The target is an archaeal protein containing a polymerase beta nucleotidyltransferase domain. Its site is built from helices, a strand and adjoining loops, and offers aromatic and aliphatic surface alongside a cluster of arginines.

Target sequence: MTYGREAAVLSLAVGCLKDVFGPRLLAVMLFGSRARGDHRPDSDYDLLMLLEDYEAGPVEDYFTAYRALRPFRDATLKDTTVAVVSLSDLKKHLSSALLLNALFEGIIIYDPKGVLARMKEKLLARLEELGIRRERADWGYTWRVPRTVKVPFSITIDVDERPQRLNRTLVC

The starting design is an 83-residue minibinder: MDFEELYKYLKYLSPEQRKIIHKAIDLADDFAKENGLSPEEVIKKVKFGRDDEGNPIIIIDGEEYLIEDFDKLKYIEEFEKLR

Co-folded model of the target and the binder:
Amino acid sequence: MTYGREAAVLSLAVGCLKDVFGPRLLAVMLFGSRARGDHRPDSDYDLLMLLEDYEAGPVEDYFTAYRALRPFRDATLKDTTVAVVSLSDLKKHLSSALLLNALFEGIIIYDPKGVLARMKEKLLARLEELGIRRERADWGYTWRVPRTVKVPFSITIDVDERPQRLNRTLVC
Amino acid sequence: MDFEELYKYLKYLSPEQRKIIHKAIDLADDFAKENGLSPEEVIKKVKFGRDDEGNPIIIIDGEEYLIEDFDKLKYIEEFEKLR
Repeated sequence: MTYGREAAVLSLAVGCLKDVFGPRLLAVMLFGSRARGDHRPDSDYDLLMLLEDYEAGPVEDYFTAYRALRPFRDATLKDTTVAVVSLSDLKKHLSSALLLNALFEGIIIYDPKGVLARMKEKLLARLEELGIRRERADWGYTWRVPRTVKVPFSITIDVDERPQRLNRTLVC
Repeated sequence: MDFEELYKYLKYLSPEQRKIIHKAIDLADDFAKENGLSPEEVIKKVKFGRDDEGNPIIIIDGEEYLIEDFDKLKYIEEFEKLR
């Protein structure tokens, strides 16, 4: 099976999510190593799901999305990691490392209203306008920002940031 | 916790640790369905986090377990308390 030619299994993933979220599901995008084509054979499918609104919240909707994808995981024998994001949160966090990298590298697989495509186009045009480029590094990718770029534009430069050390946290 | 914090938590786990977290979600769902319980109520009893030393943990109905100590049978025993 050639990389990047996974249309049938990705259609299954979209179908699973549509069955559960219905019209709240605005878009689905593949990102991460499988979208870049540099994944290991056992790599997860990294999916971004755009919802009009959360049903119960970002954590609870993540659990719902994960459960909904069980037929996809059974069919592919691969795991999924899903970024479930509302439209409001996407707009609010566009410059975050996660969303910036996902939109830059991602392959849109479901976007019937074109919401995600328009946001990706605007982002790419803005990056080109500012001369901001993503460059391959030994451990991932870095962002090169020209000195002429003035804030408040904020971009996380390190693509694969190491986890923050936390003394104690709970994930609901 | 927002979507970005959850995604980072999951992605910075080792692949093995992440599989354990995800297996725990599926086991909770399976248990609820097999016993006529609300999947939403059973799954609400499952939480993820880090202990005071930064080790990843699974928390079931308030009881903390290191991810490497995860045991399907002990996990199911905690859910039996909901019946």

All structures and binding outcomes described here come from computation rather than experiment. Each mutant is made from, and compared with, the best design so far, called the template.

The first substitution is Ile59 to Tyr, in the binder's second strand, where isoleucine rests against target Leu170. It is predicted to leave binding about as it is, and the starting design remains the template. Tyrosine finds no steady partner, which suggests that the Leu170 contact contributes little.

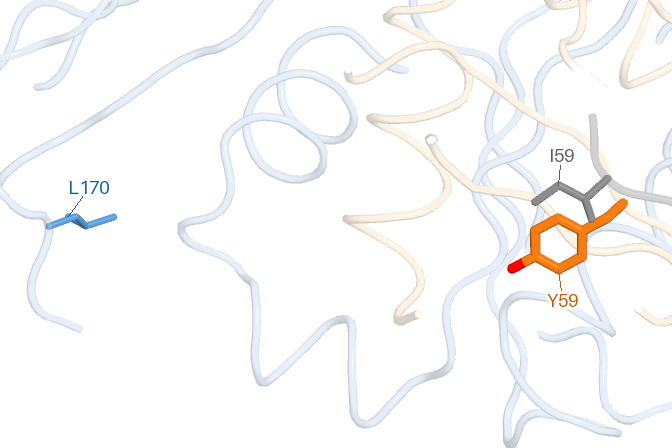
Ile59 to Tyr beside target Leu170, with the old side chain gray, the new one orange and target residues blue. These views use one predicted model apiece and draw its polar contacts as dashes; a bond that most other predictions lack is treated as absent in the text.

His22 to Pro alters the binder's second helix, where histidine hydrogen-bonds to target Tyr62, Tyr66 and Asp79 and lies against Tyr66 and Asp79. Following this substitution, the modelled complex shows greatly impaired binding. No reliable pose emerges. Proline cannot supply those hydrogen bonds and probably distorts the helix as well.

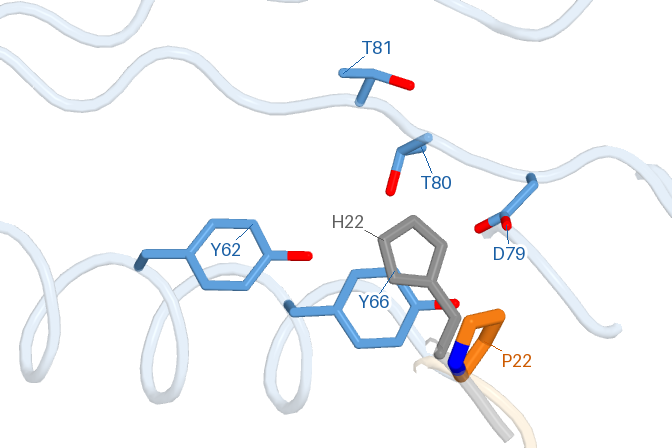
His22 to Pro, with target Tyr62, Tyr66 and Asp79.

Leu10 to Ile changes a first-helix residue that touches target Tyr62. This mutant is expected to bind less strongly. Isoleucine still reaches Tyr62, but packing is lost between binder His22 and target Asp79, and between binder Ile43 and target Arg67. Branching nearer the backbone may change how the helices sit.

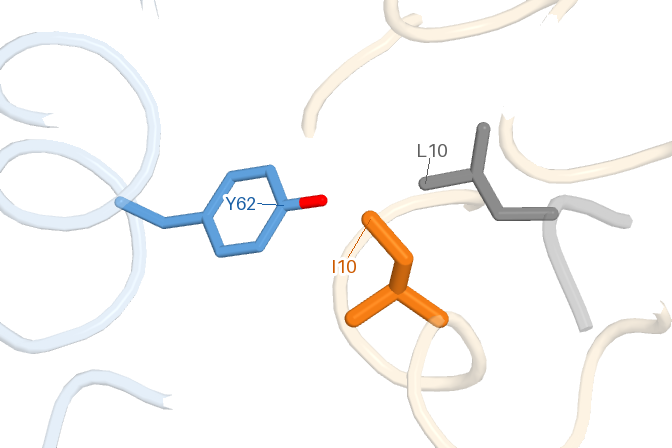
Leu10 to Ile beside target Tyr62, with the old binder overlaid on the new pose.

Glu4 to Trp replaces a first-helix residue that only grazes target His93, Ser96, Ala97 and Leu98. Predicted recognition of the target improves, and this mutant becomes the template. Tryptophan settles against His93, Ser96 and Leu98 as the pose shifts. Its broad ring probably covers this partly nonpolar patch better than a carboxylate can, outweighing lost contacts such as that of binder Phe3 with target Leu98.

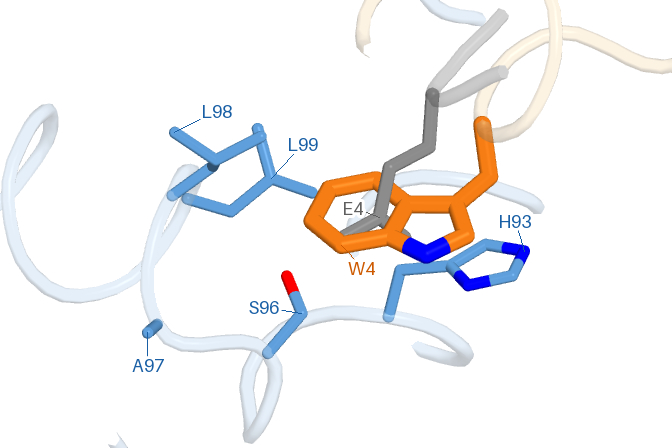
Glu4 to Trp, with target His93, Ser96, Ala97, Leu98 and Leu99.

Asp2 to Trp falls in the binder's opening loop, where aspartate brushes target Pro58. The substitution is predicted to weaken binding. The new ring lies on target His93, while binder Trp4 loses His93 and Ser96, so the tryptophans may be competing for the same surface.

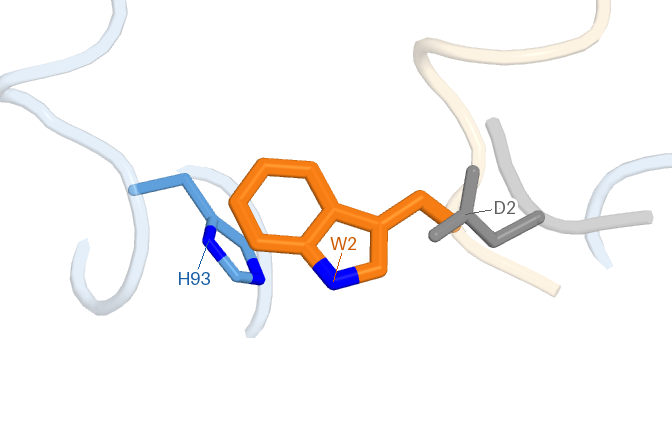
Asp2 to Trp beside target His93, with the old binder overlaid on the new pose.

Ile43 to Phe enlarges a third-helix residue that contacts target Phe63. With this change the complex shows improved computed binding, and Phe43 joins Trp4 in the template. The ring touches both Phe63 and Arg67, and binder Ile25 and Phe48 now reach target Tyr62. Fuller packing apparently outweighs the loss of the hydrogen bond from binder His22 to Tyr62.

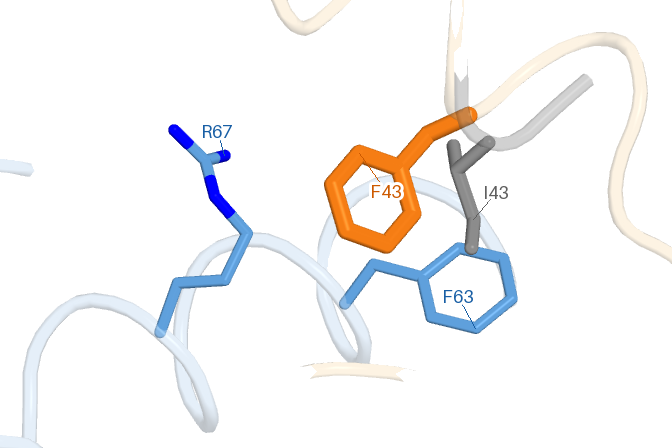
Ile43 to Phe, with target Phe63 and Arg67.

His22 to Asn replaces the ring that both hydrogen-bonds to and lies against target Tyr66 and Asp79. The mutant is expected to bind far less strongly. Asparagine keeps the hydrogen bonds but loses the packing against Asp79, and the pose shifts. Taken with the proline result, this suggests that histidine's shape matters along with its polarity.

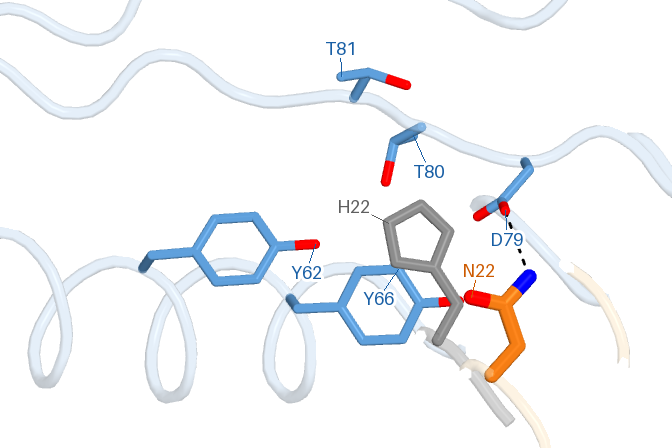
His22 to Asn, with target Tyr62, Tyr66 and Asp79.

Arg18 to Lys exchanges basic residues in the second helix, where arginine now only skims target Asp44 and Thr81. Modelled recognition is about equal to that of the template, which keeps arginine. Lysine gains a hydrogen bond to Thr81, perhaps worth little more than the bonds to water it replaces.

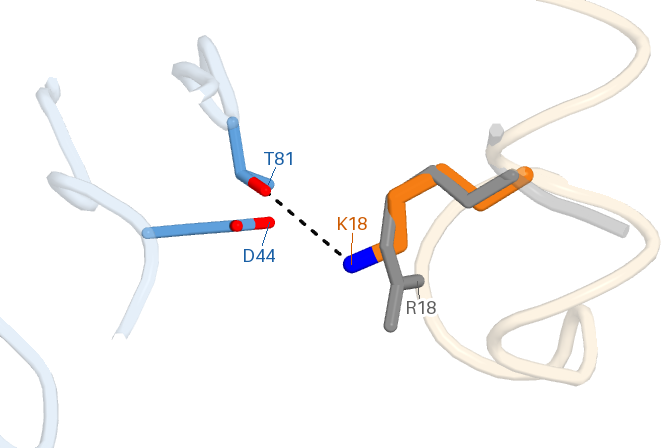
Arg18 to Lys, with target Asp44 and Thr81.

Asp2 to Ser puts a small neutral residue where aspartate lightly touches target Pro58. It weakens predicted binding. Serine is just as marginal at Pro58, but contacts rearrange elsewhere, and binder Trp4 again loses target His93. Since large and small replacements both fare worse, aspartate may act indirectly, perhaps by stabilizing the start of the first helix.

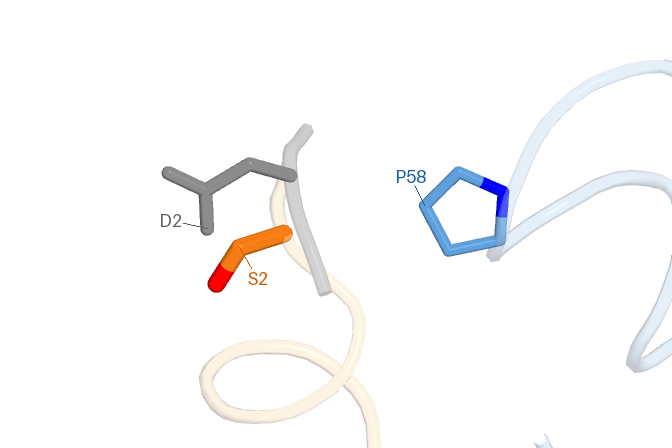
Asp2 to Ser beside target Pro58.

Asp30 to Glu lengthens a second-helix side chain that forms a salt bridge with target Arg70. Following the substitution, the complex shows impaired computed binding. The bridge survives, but binder Asp26 no longer rests against Arg70. The longer acid may hold that arginine in a less favorable position.

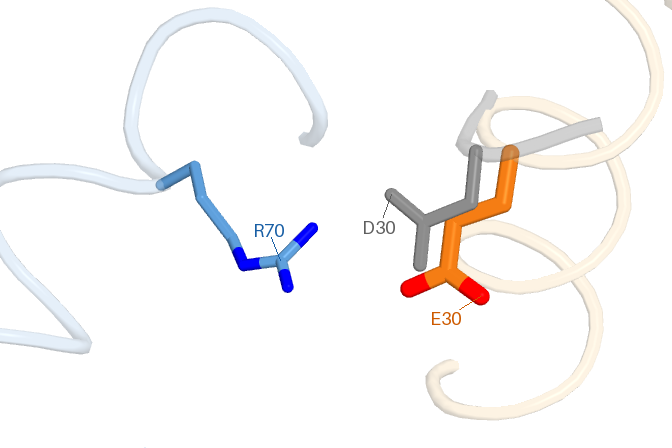
Asp30 to Glu beside target Arg70.

Tyr12 to Arg changes a first-helix residue with no steady target contact in the template. This mutant is predicted to bind less strongly. Arginine finds no partner either, so local contacts do not explain the result. The cost may be indirect, as binder Ile25 and Phe48 both lose target Tyr62.

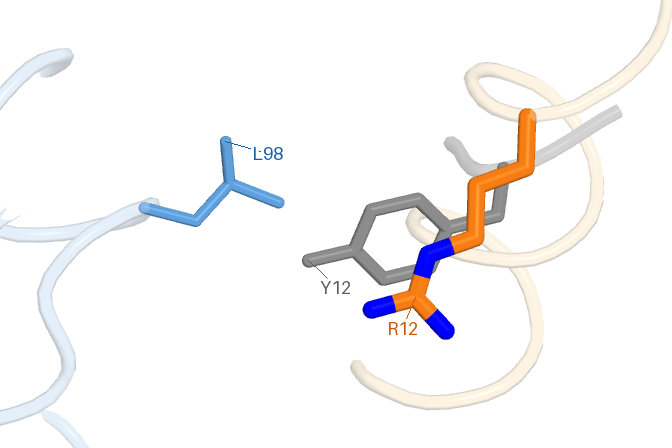
Tyr12 to Arg, with target Leu98.

Trp4 to Thr shrinks the residue that covers target His93, Ser96 and Leu98. Predicted recognition is poorer than in the template. Threonine makes only glancing contact with His93, supporting the idea that this patch needs a large side chain.

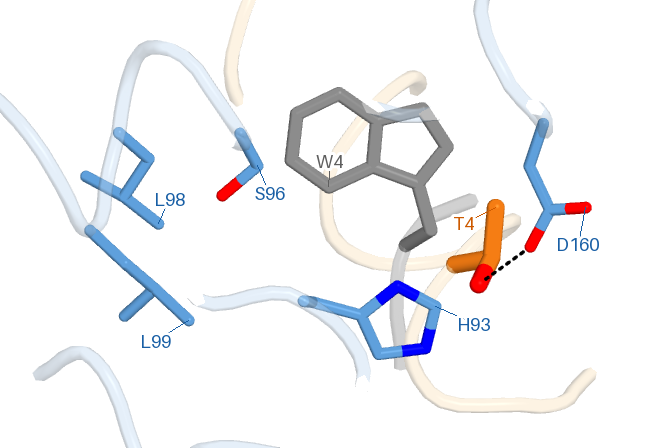
Trp4 to Thr, with target His93, Ser96, Leu98 and Leu99.

Ile25 to Gln places an amide in the second helix, where isoleucine nestles among target Tyr62, Phe63, Tyr66 and Arg67. The substitution greatly weakens modelled binding. Glutamine retains only Phe63, and the pose shifts. A polar group probably suits this aromatic surface poorly, and salt bridges gained from binder Lys11 and Arg18 to target Asp46 and Asp44 do not compensate.

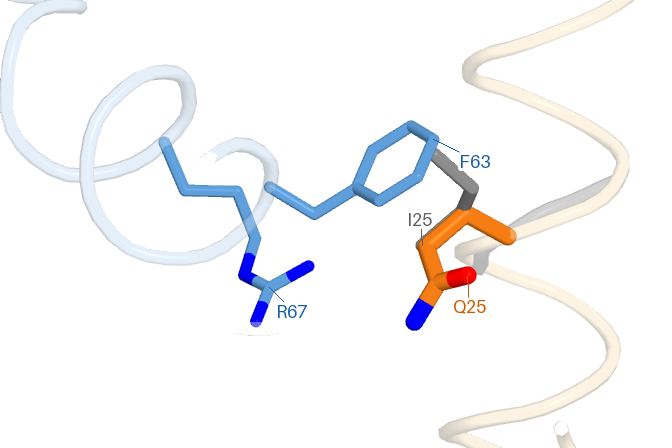
Ile25 to Gln near target Phe63 and Arg67, with the old binder overlaid on the new pose.

Lys11 to Met removes a first-helix charge that has no steady partner in the template. The resulting complex shows improved predicted binding, and Met11 is carried forward. Methionine lies against target Phe31, and binder Tyr7 gains a hydrogen bond to the backbone of target Leu98. A flexible nonpolar chain is probably a better neighbor for the phenyl ring than a charged one.

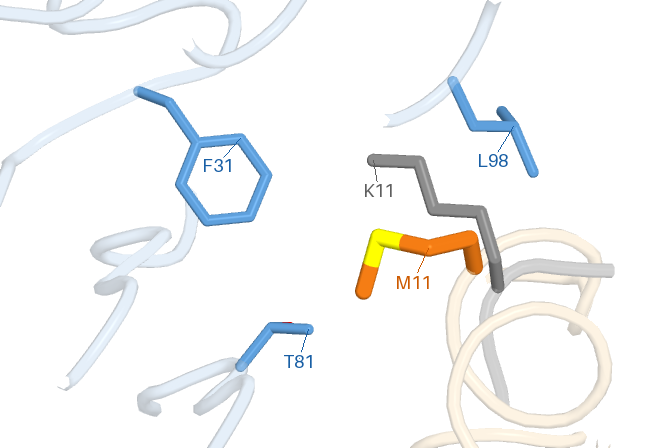
Lys11 to Met, with target Phe31, Thr81 and Leu98.

Trp4 to Asn replaces the ring that now spans target His93, Ser96, Leu98 and Leu99. The mutant is expected to bind less strongly. Asparagine holds only His93, and binder Tyr7 trades its hydrogen bond to the target backbone at Leu98 for one at Val84. Like glutamate and threonine, asparagine seems too small and polar to cover the patch.

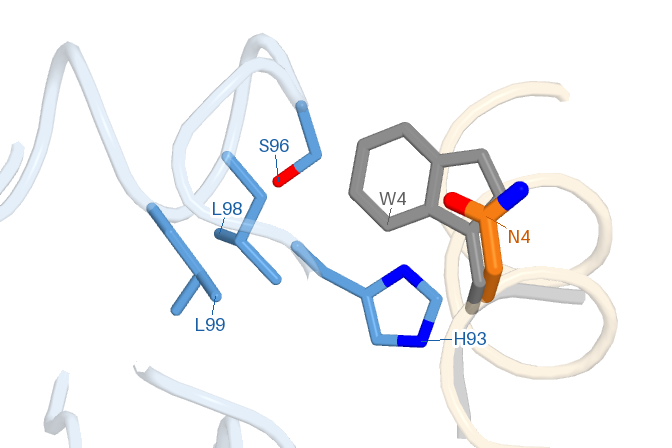
Trp4 to Asn, with target His93, Ser96, Leu98 and Leu99.

Asp26 to Trp changes a second-helix acid that rests against target Arg70 and forms a salt bridge with Arg73. Computed recognition is far poorer than in the template. Tryptophan touches target Tyr66 and Arg73, but the bridge is gone and the pose shifts. Added bulk apparently cannot replace charge pairing here.

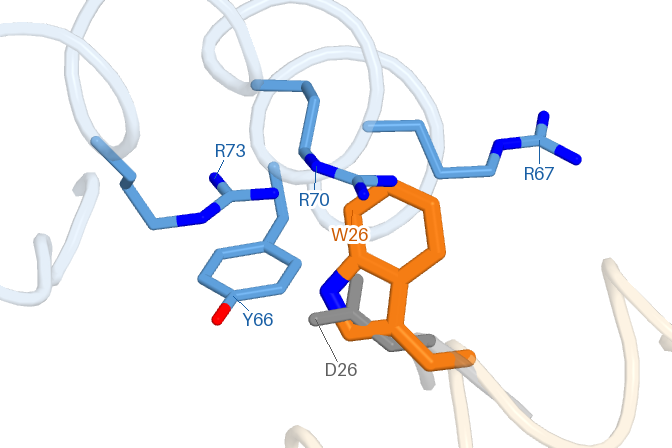
Asp26 to Trp, with target Tyr66, Arg67, Arg70 and Arg73.

The best design overall combines Glu4 to Trp, Ile43 to Phe and Lys11 to Met. Its interface is modelled with confidence, and its predicted binding is far better than that of the starting design.

Final sequence: MDFWELYKYLMYLSPEQRKIIHKAIDLADDFAKENGLSPEEVFKKVKFGRDDEGNPIIIIDGEEYLIEDFDKLKYIEEFEKLR

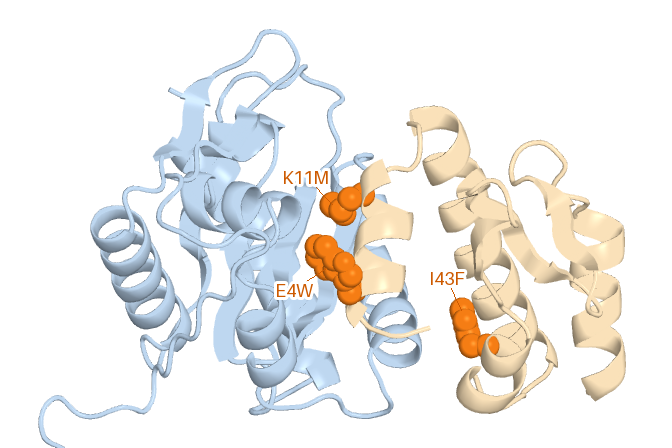
The final complex, with the target pale blue, the binder pale orange and the substituted side chains Trp4, Met11 and Phe43 as orange spheres.

The predictions favor a binder that covers the target's nonpolar patches with well-fitted side chains. On the binder's first helix, that means a large aromatic at position 4 against target His93 and Leu98, leucine at 10 against Tyr62 and methionine at 11 against Phe31. Binder Phe3 and Tyr7 also pack broadly, though neither is tested by substitution. Around target Phe63, the preferred binder residues are isoleucine at 25 and phenylalanine at 43.

On the polar side, the predictions favor histidine at binder position 22 for target Tyr66 and Asp79, and short acids at 26 and 30 for target Arg73 and Arg70. Binder Asp2 and Tyr12 are worth keeping despite their sparse contacts. The models argue against smaller polar residues at position 4 and, most strongly, against proline or asparagine at 22, polar glutamine at 25 and a bulky aromatic in place of the acid at 26.